# Side-chain replacements in a minibinder against tRNA-specific adenosine deaminase

An alanine, with only a methyl group for a side chain, lies exposed on a helix of the Eubacteriales tRNA-specific adenosine deaminase, just beyond an arginine and two lysines. A 77-residue minibinder is modelled against this surface. All structures and binding changes described here come from computation, not experiment.

Target sequence: MRKFMEEALREAKKAYALGEVPVGAVVVRGGEIISRAHNMVEAYHDPTAHAEILAIREAAVKLGSWRLNDCEIYVTLEPCIMCTGAIGGSRMKTLIYGANDSKEKGLEVIRWELKKTNNLGMEIYEGIMEEECKKLLKDFFKEQRADK

Starting binder: GGGTPREIRETQRAIARSARRLERAIERFVDLLTESEALGDEASPELQRQVRAALRDVRRNGRELRRLVYRLLQLLQ

The binder's first helix sets I26, F29, V30 and L33 against the target between R10 and L18, while E27, D31 and E37 pair with the basic residues there. From its second helix, L55 and V58 meet the exposed alanine, target A17, and R59 pairs with target E143. Each mutant is built from and compared with the best design so far, the parent sequence.

## 1. L33G/R59I

In this model, L33G/R59I appears to leave the binder much worse at binding the target. No reliable pose emerges. Glycine removes the side chain that lay against target K13 and may weaken the helix, while isoleucine cannot form the salt bridge to target E143.

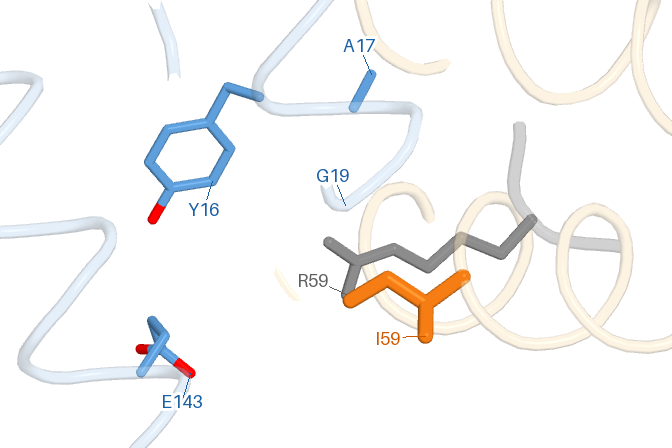
R59I beside target Y16, A17, G19 and E143, with the old side chain gray, the new one orange and target residues blue. In every panel, a dashed line is a polar contact in that particular model; a bond that most other predictions lack is treated as absent in the text.

## 2. E27R/L55K

For the binder carrying E27R/L55K, predicted association is strongly disfavored relative to the parent sequence. The model cannot place this mutant confidently. Arginine brings like charge to target R10 and K14, formerly paired with E27, and lysine puts a charge where leucine covered target A17. Either could be responsible.

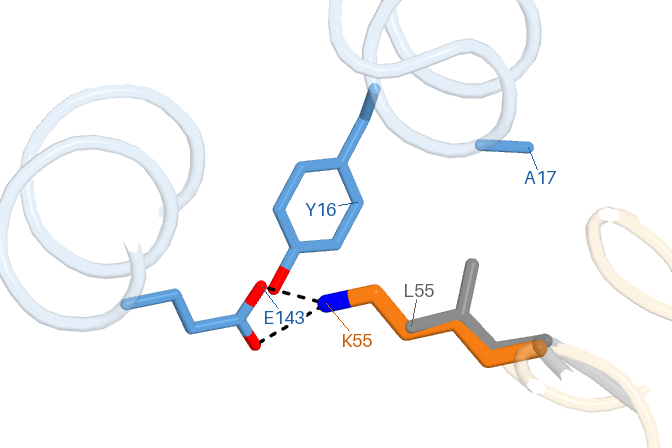
L55K near target Y16, A17 and E143.

## 3. L33M/R59K

Relative to the parent sequence, L33M/R59K is expected to bind about the same. The flexible methionine keeps leucine's contact with target K13 and also reaches Y16 and L136, whereas K59 loses the bridge to target E143. The changes may offset each other, or both may matter little.

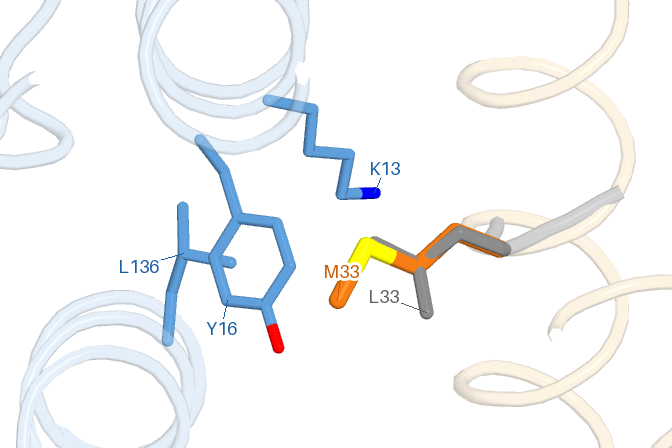
L33M with target K13, Y16 and L136.

## 4. I26V/F29H

According to the prediction, I26V/F29H makes the binder worse at holding the target. Valine still meets target K14 and L18, but the more polar histidine only grazes A17 and loses phenylalanine's contact with Y16. The binder shifts, gaining contacts through V58 and R66 while giving up those of L33, T34 and R59. Reduced nonpolar packing is a plausible cause.

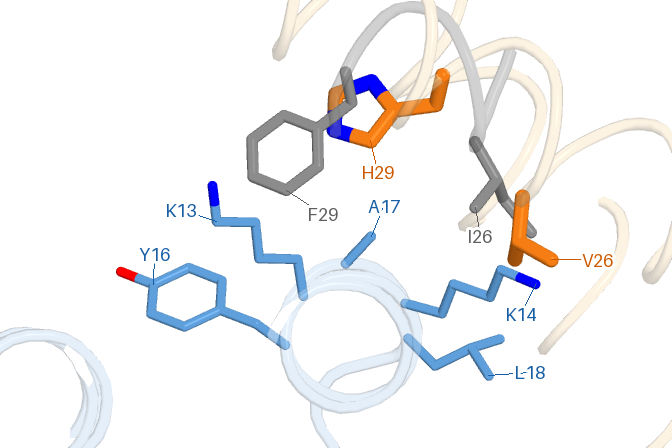
I26V/F29H facing target K13, K14, Y16, A17 and L18.

## 5. F29A/L55Q

Compared with the parent sequence, the binder carrying F29A/L55Q shows a large loss of predicted affinity. Its position on the target becomes uncertain. Both original side chains covered target A17, and exchanging them for a small residue and a polar one probably dismantles that hydrophobic enclosure.

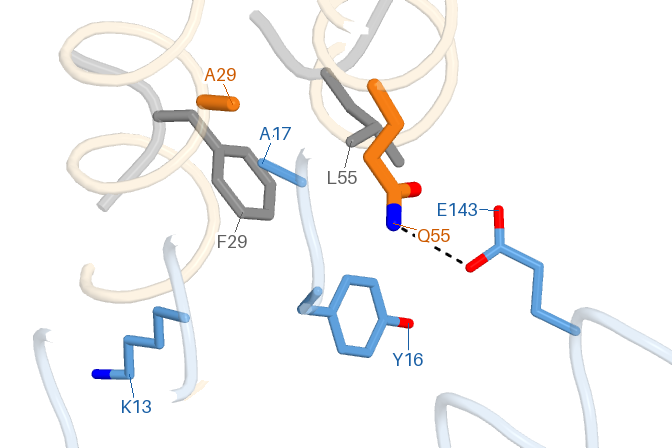
F29A/L55Q around target K13, Y16, A17 and E143.

## 6. E37W/R59G

E37W/R59G merits attention because it severely impairs modelled binding. Tryptophan lies against target K13, E132, K135 and L136, but the salt bridges from binder positions 37 and 59 both disappear, and glycine may destabilize the second helix. Touching more residues evidently does not guarantee a better interface.

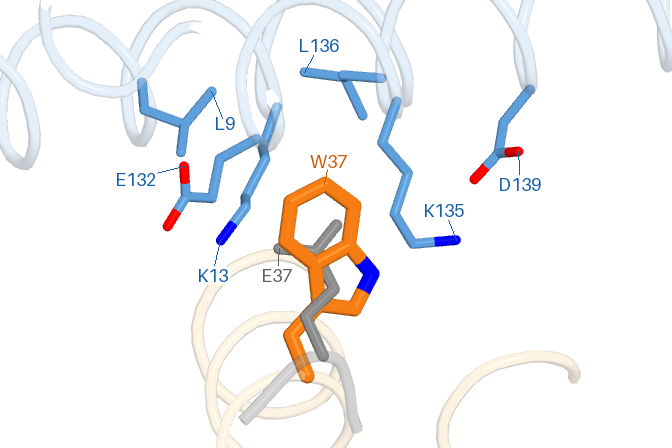
E37W among target L9, K13, E132, K135, L136 and D139.

## 7. E37D/R66T

In this model, E37D/R66T appears to leave the binder no better or worse at binding. The shorter aspartate retains the salt bridge to target K13 and adds one to K135, while neither arginine nor threonine at binder position 66 makes a lasting contact. The parent sequence is kept.

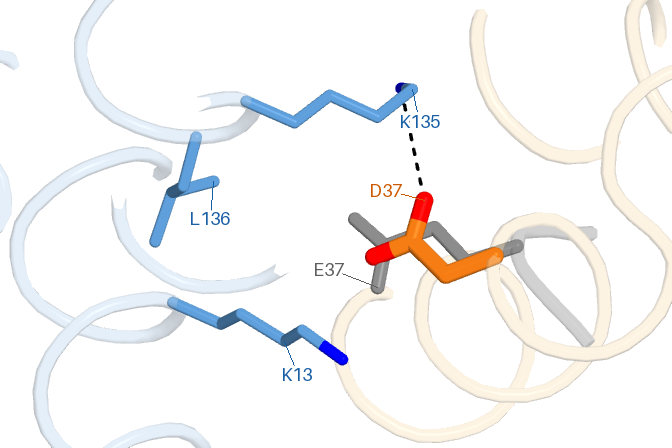
E37D beside target K13, K135 and L136.

## 8. F29E/E37R

With F29E/E37R, computed association is heavily disfavored relative to the parent sequence. No dependable complex results. Glutamate places a charge where phenylalanine met target Y16 and A17, and arginine replaces the acidic partner of target K13 with a like charge. Both plausibly oppose binding.

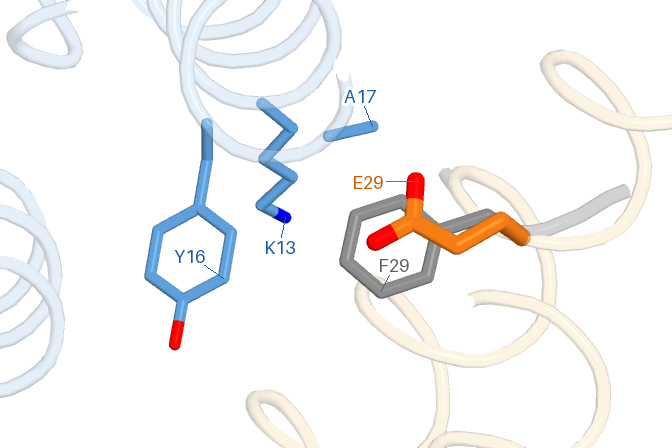
F29E, laid onto the earlier design's pose, with target K13, Y16 and A17.

## 9. L33W/R59F

Against the parent sequence, L33W/R59F is predicted to bind far worse. The pose is unresolved. Tryptophan may be too bulky for the space beside target K13 that accommodates leucine or methionine, and phenylalanine offers target E143 no complementary charge.

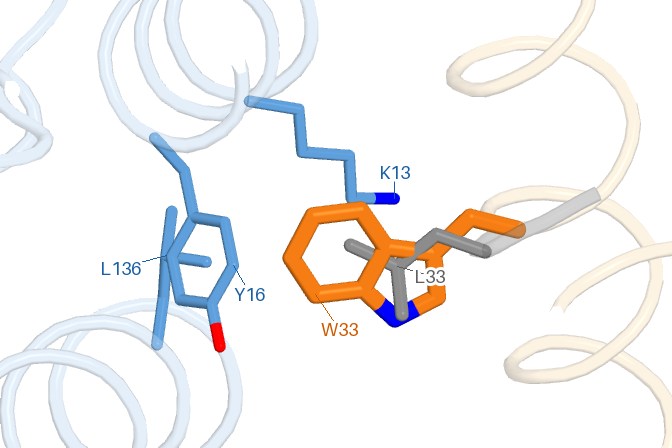
L33W near target K13, Y16 and L136.

## 10. V30A/L55W

The prediction is that V30A/L55W makes the binder much worse at holding the target. The model settles on no trustworthy arrangement. V30 rested against target R10, K13 and K14, whose long side chains offer nonpolar surface below their charged tips. Alanine probably underfills this space, while tryptophan may crowd target A17.

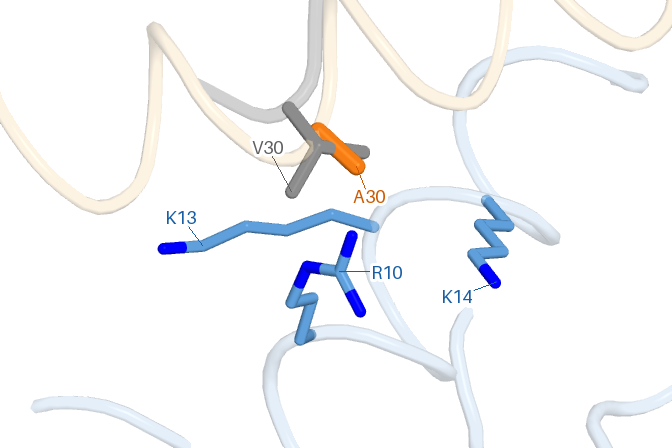
V30A facing target R10, K13 and K14.

## 11. E27A/V58I

Measured against the parent sequence's model, the binder carrying E27A/V58I shows a steep fall in computed affinity. Alanine forfeits the salt bridges to target R10 and K14, and a new bridge from binder R59 to target D147 does not compensate. Isoleucine still meets target A17, so the lost acid is the likelier cause, although the extra bulk may contribute.

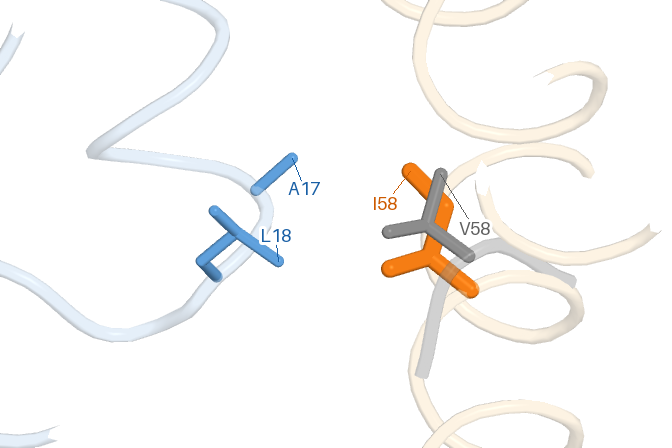
V58I beside target A17 and L18.

## 12. A19R/E37D

A19R/E37D merits attention because it improves modelled binding. D37 again pairs with target K13 and K135, while binder position 19 has no persistent contact before or after. Since E37D brought no gain alongside R66T, the contacts do not fully explain this result. Both replacements enter the parent sequence.

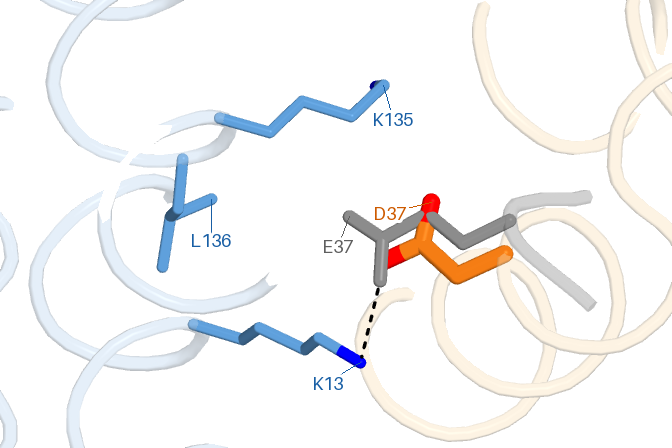
E37D with target K13, K135 and L136.

## 13. D37E/L65F

In this model, D37E/L65F appears to leave binding essentially unchanged. Glutamate keeps only the bridge to target K13, while phenylalanine reaches target A43 and Y44 from a position where leucine had no stable contact. Elsewhere, binder L22, V58 and R59 gain contacts, and F29 and T34 lose some. Gains and losses may balance, and neither replacement is retained.

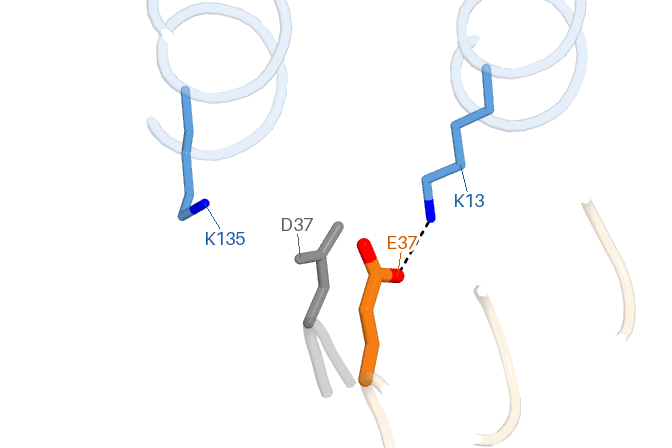
D37E near target K13 and K135.

## 14. I26Q/L65F

For the binder carrying I26Q/L65F, predicted association is favored over the parent sequence. Isoleucine offered only packing against target K14 and L18. Glutamine still lies against K14, and its amide hydrogen-bonds to that residue's backbone and to target H38. F65 covers target M40, A43 and Y44.

The binder shifts, bringing L22 onto target L18, E27 against K14 and R66 onto A43. F29 leaves target Y16, and T34 and D37 release K13. Because L65F gave no net gain with D37E, glutamine may be important, but neither replacement is tested alone. Both are carried forward.

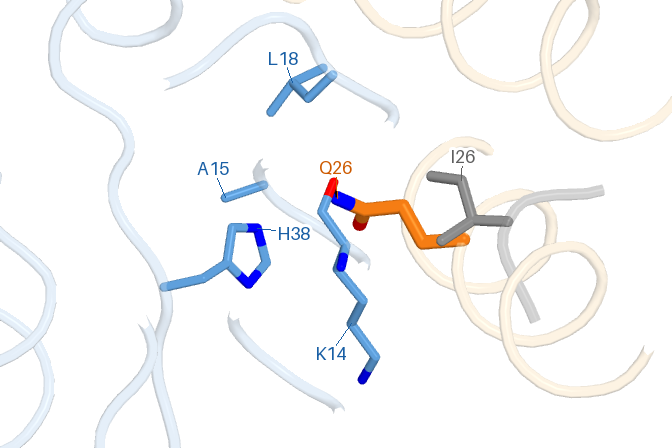
I26Q among target K14, A15, L18 and H38.

## 15. Q26A/D31S

Relative to the new parent sequence, Q26A/D31S is expected to bind worse. Alanine touches target K14 but makes neither of glutamine's hydrogen bonds, and serine reduces the salt bridge with target R10 to a hydrogen bond. These polar losses seem to outweigh new contacts from binder E23 to target K14 and from V58 to L18.

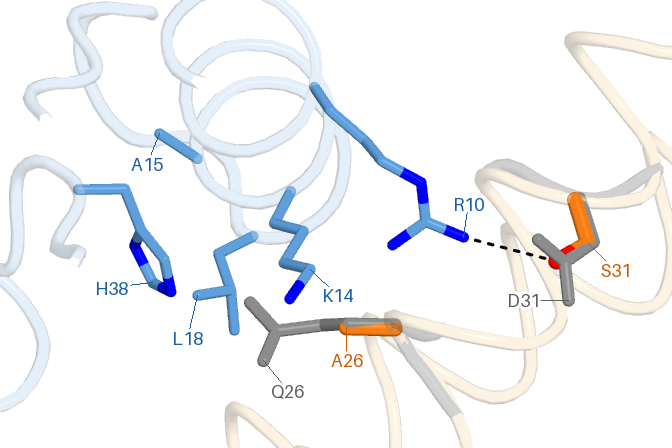
Q26A/D31S with target R10, K14, A15, L18 and H38.

## 16. R66K/Y70L

According to the prediction, R66K/Y70L makes the binder no better or worse at holding the target. Lysine preserves arginine's packing against target E42, A43 and H45 and the backbone hydrogen bond with H45, adding a salt bridge to E42. Leucine meets H45 as tyrosine did. This edge seems tolerant, and the parent sequence stands.

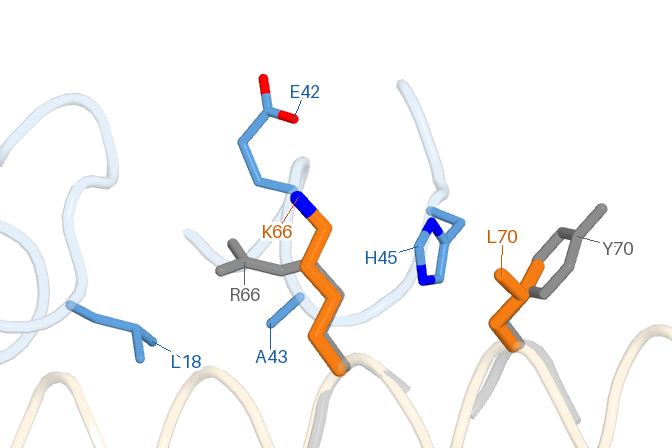
R66K/Y70L near target L18, E42, A43 and H45.

## 17. V58K/R59Y

Compared with the parent sequence, the binder carrying V58K/R59Y shows a large drop in predicted affinity. No convincing pose is found. Lysine introduces a long, charged side chain where valine met target A17, probably a poor match, and tyrosine removes the salt bridge to target E143.

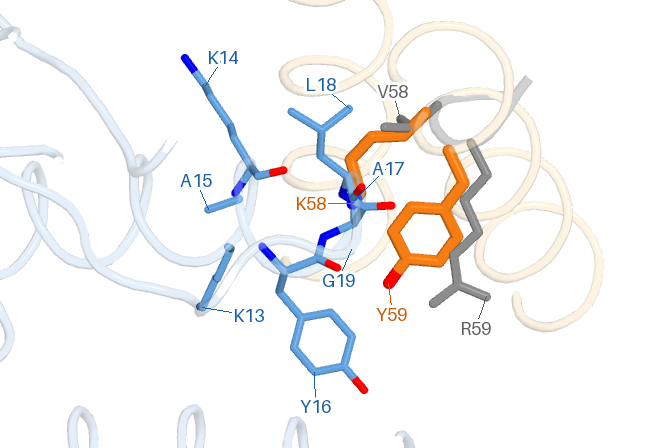
V58K/R59Y, laid onto the earlier design's pose, with the target stretch from K13 to G19.

## What the target favors

The best design is mutant 14, which carries A19R/I26Q/E37D/L65F. It is predicted to bind far better than the starting design, with a confidently modelled interface.

Final binder: GGGTPREIRETQRAIARSRRRLERAQERFVDLLTESDALGDEASPELQRQVRAALRDVRRNGREFRRLVYRLLQLLQ

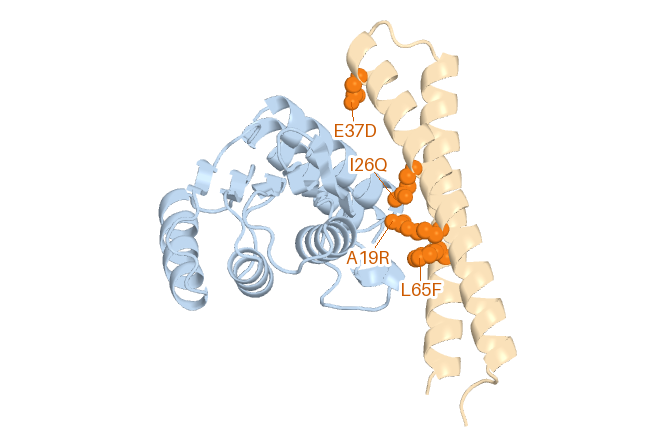
The whole final complex, with the target pale blue, the binder pale orange and side chains that differ from the start as orange spheres.

Because every mutant combines replacements, preferences at single positions remain inferences. The predictions favor a closely fitted hydrophobic enclosure of target A17, supplied by binder F29, L55 and V58, with V30 against the stems of target R10, K13 and K14. Mutants that add charge to this group or markedly change its bulk fare poorly. The basic tips of target R10 and K14 appear to want acids at binder positions 27 and 31.

The models also favor glutamine at binder position 26, bonded to the target's K14 backbone and H38, together with phenylalanine at 65 over target M40, A43 and Y44. Binder L22 covers target L18, and R66, V69, Y70 and L73 gather around target H45, where conservative changes at 66 and 70 are tolerated.

At the margins, the predictions accept leucine or methionine at binder position 33, an acid at 37 and a basic residue at 59, although the bridge to target E143 may be dispensable. Glycine or aromatic residues at these three positions occur only in mutants predicted to bind far worse, and are best avoided along with positive charge facing the target's basic patch.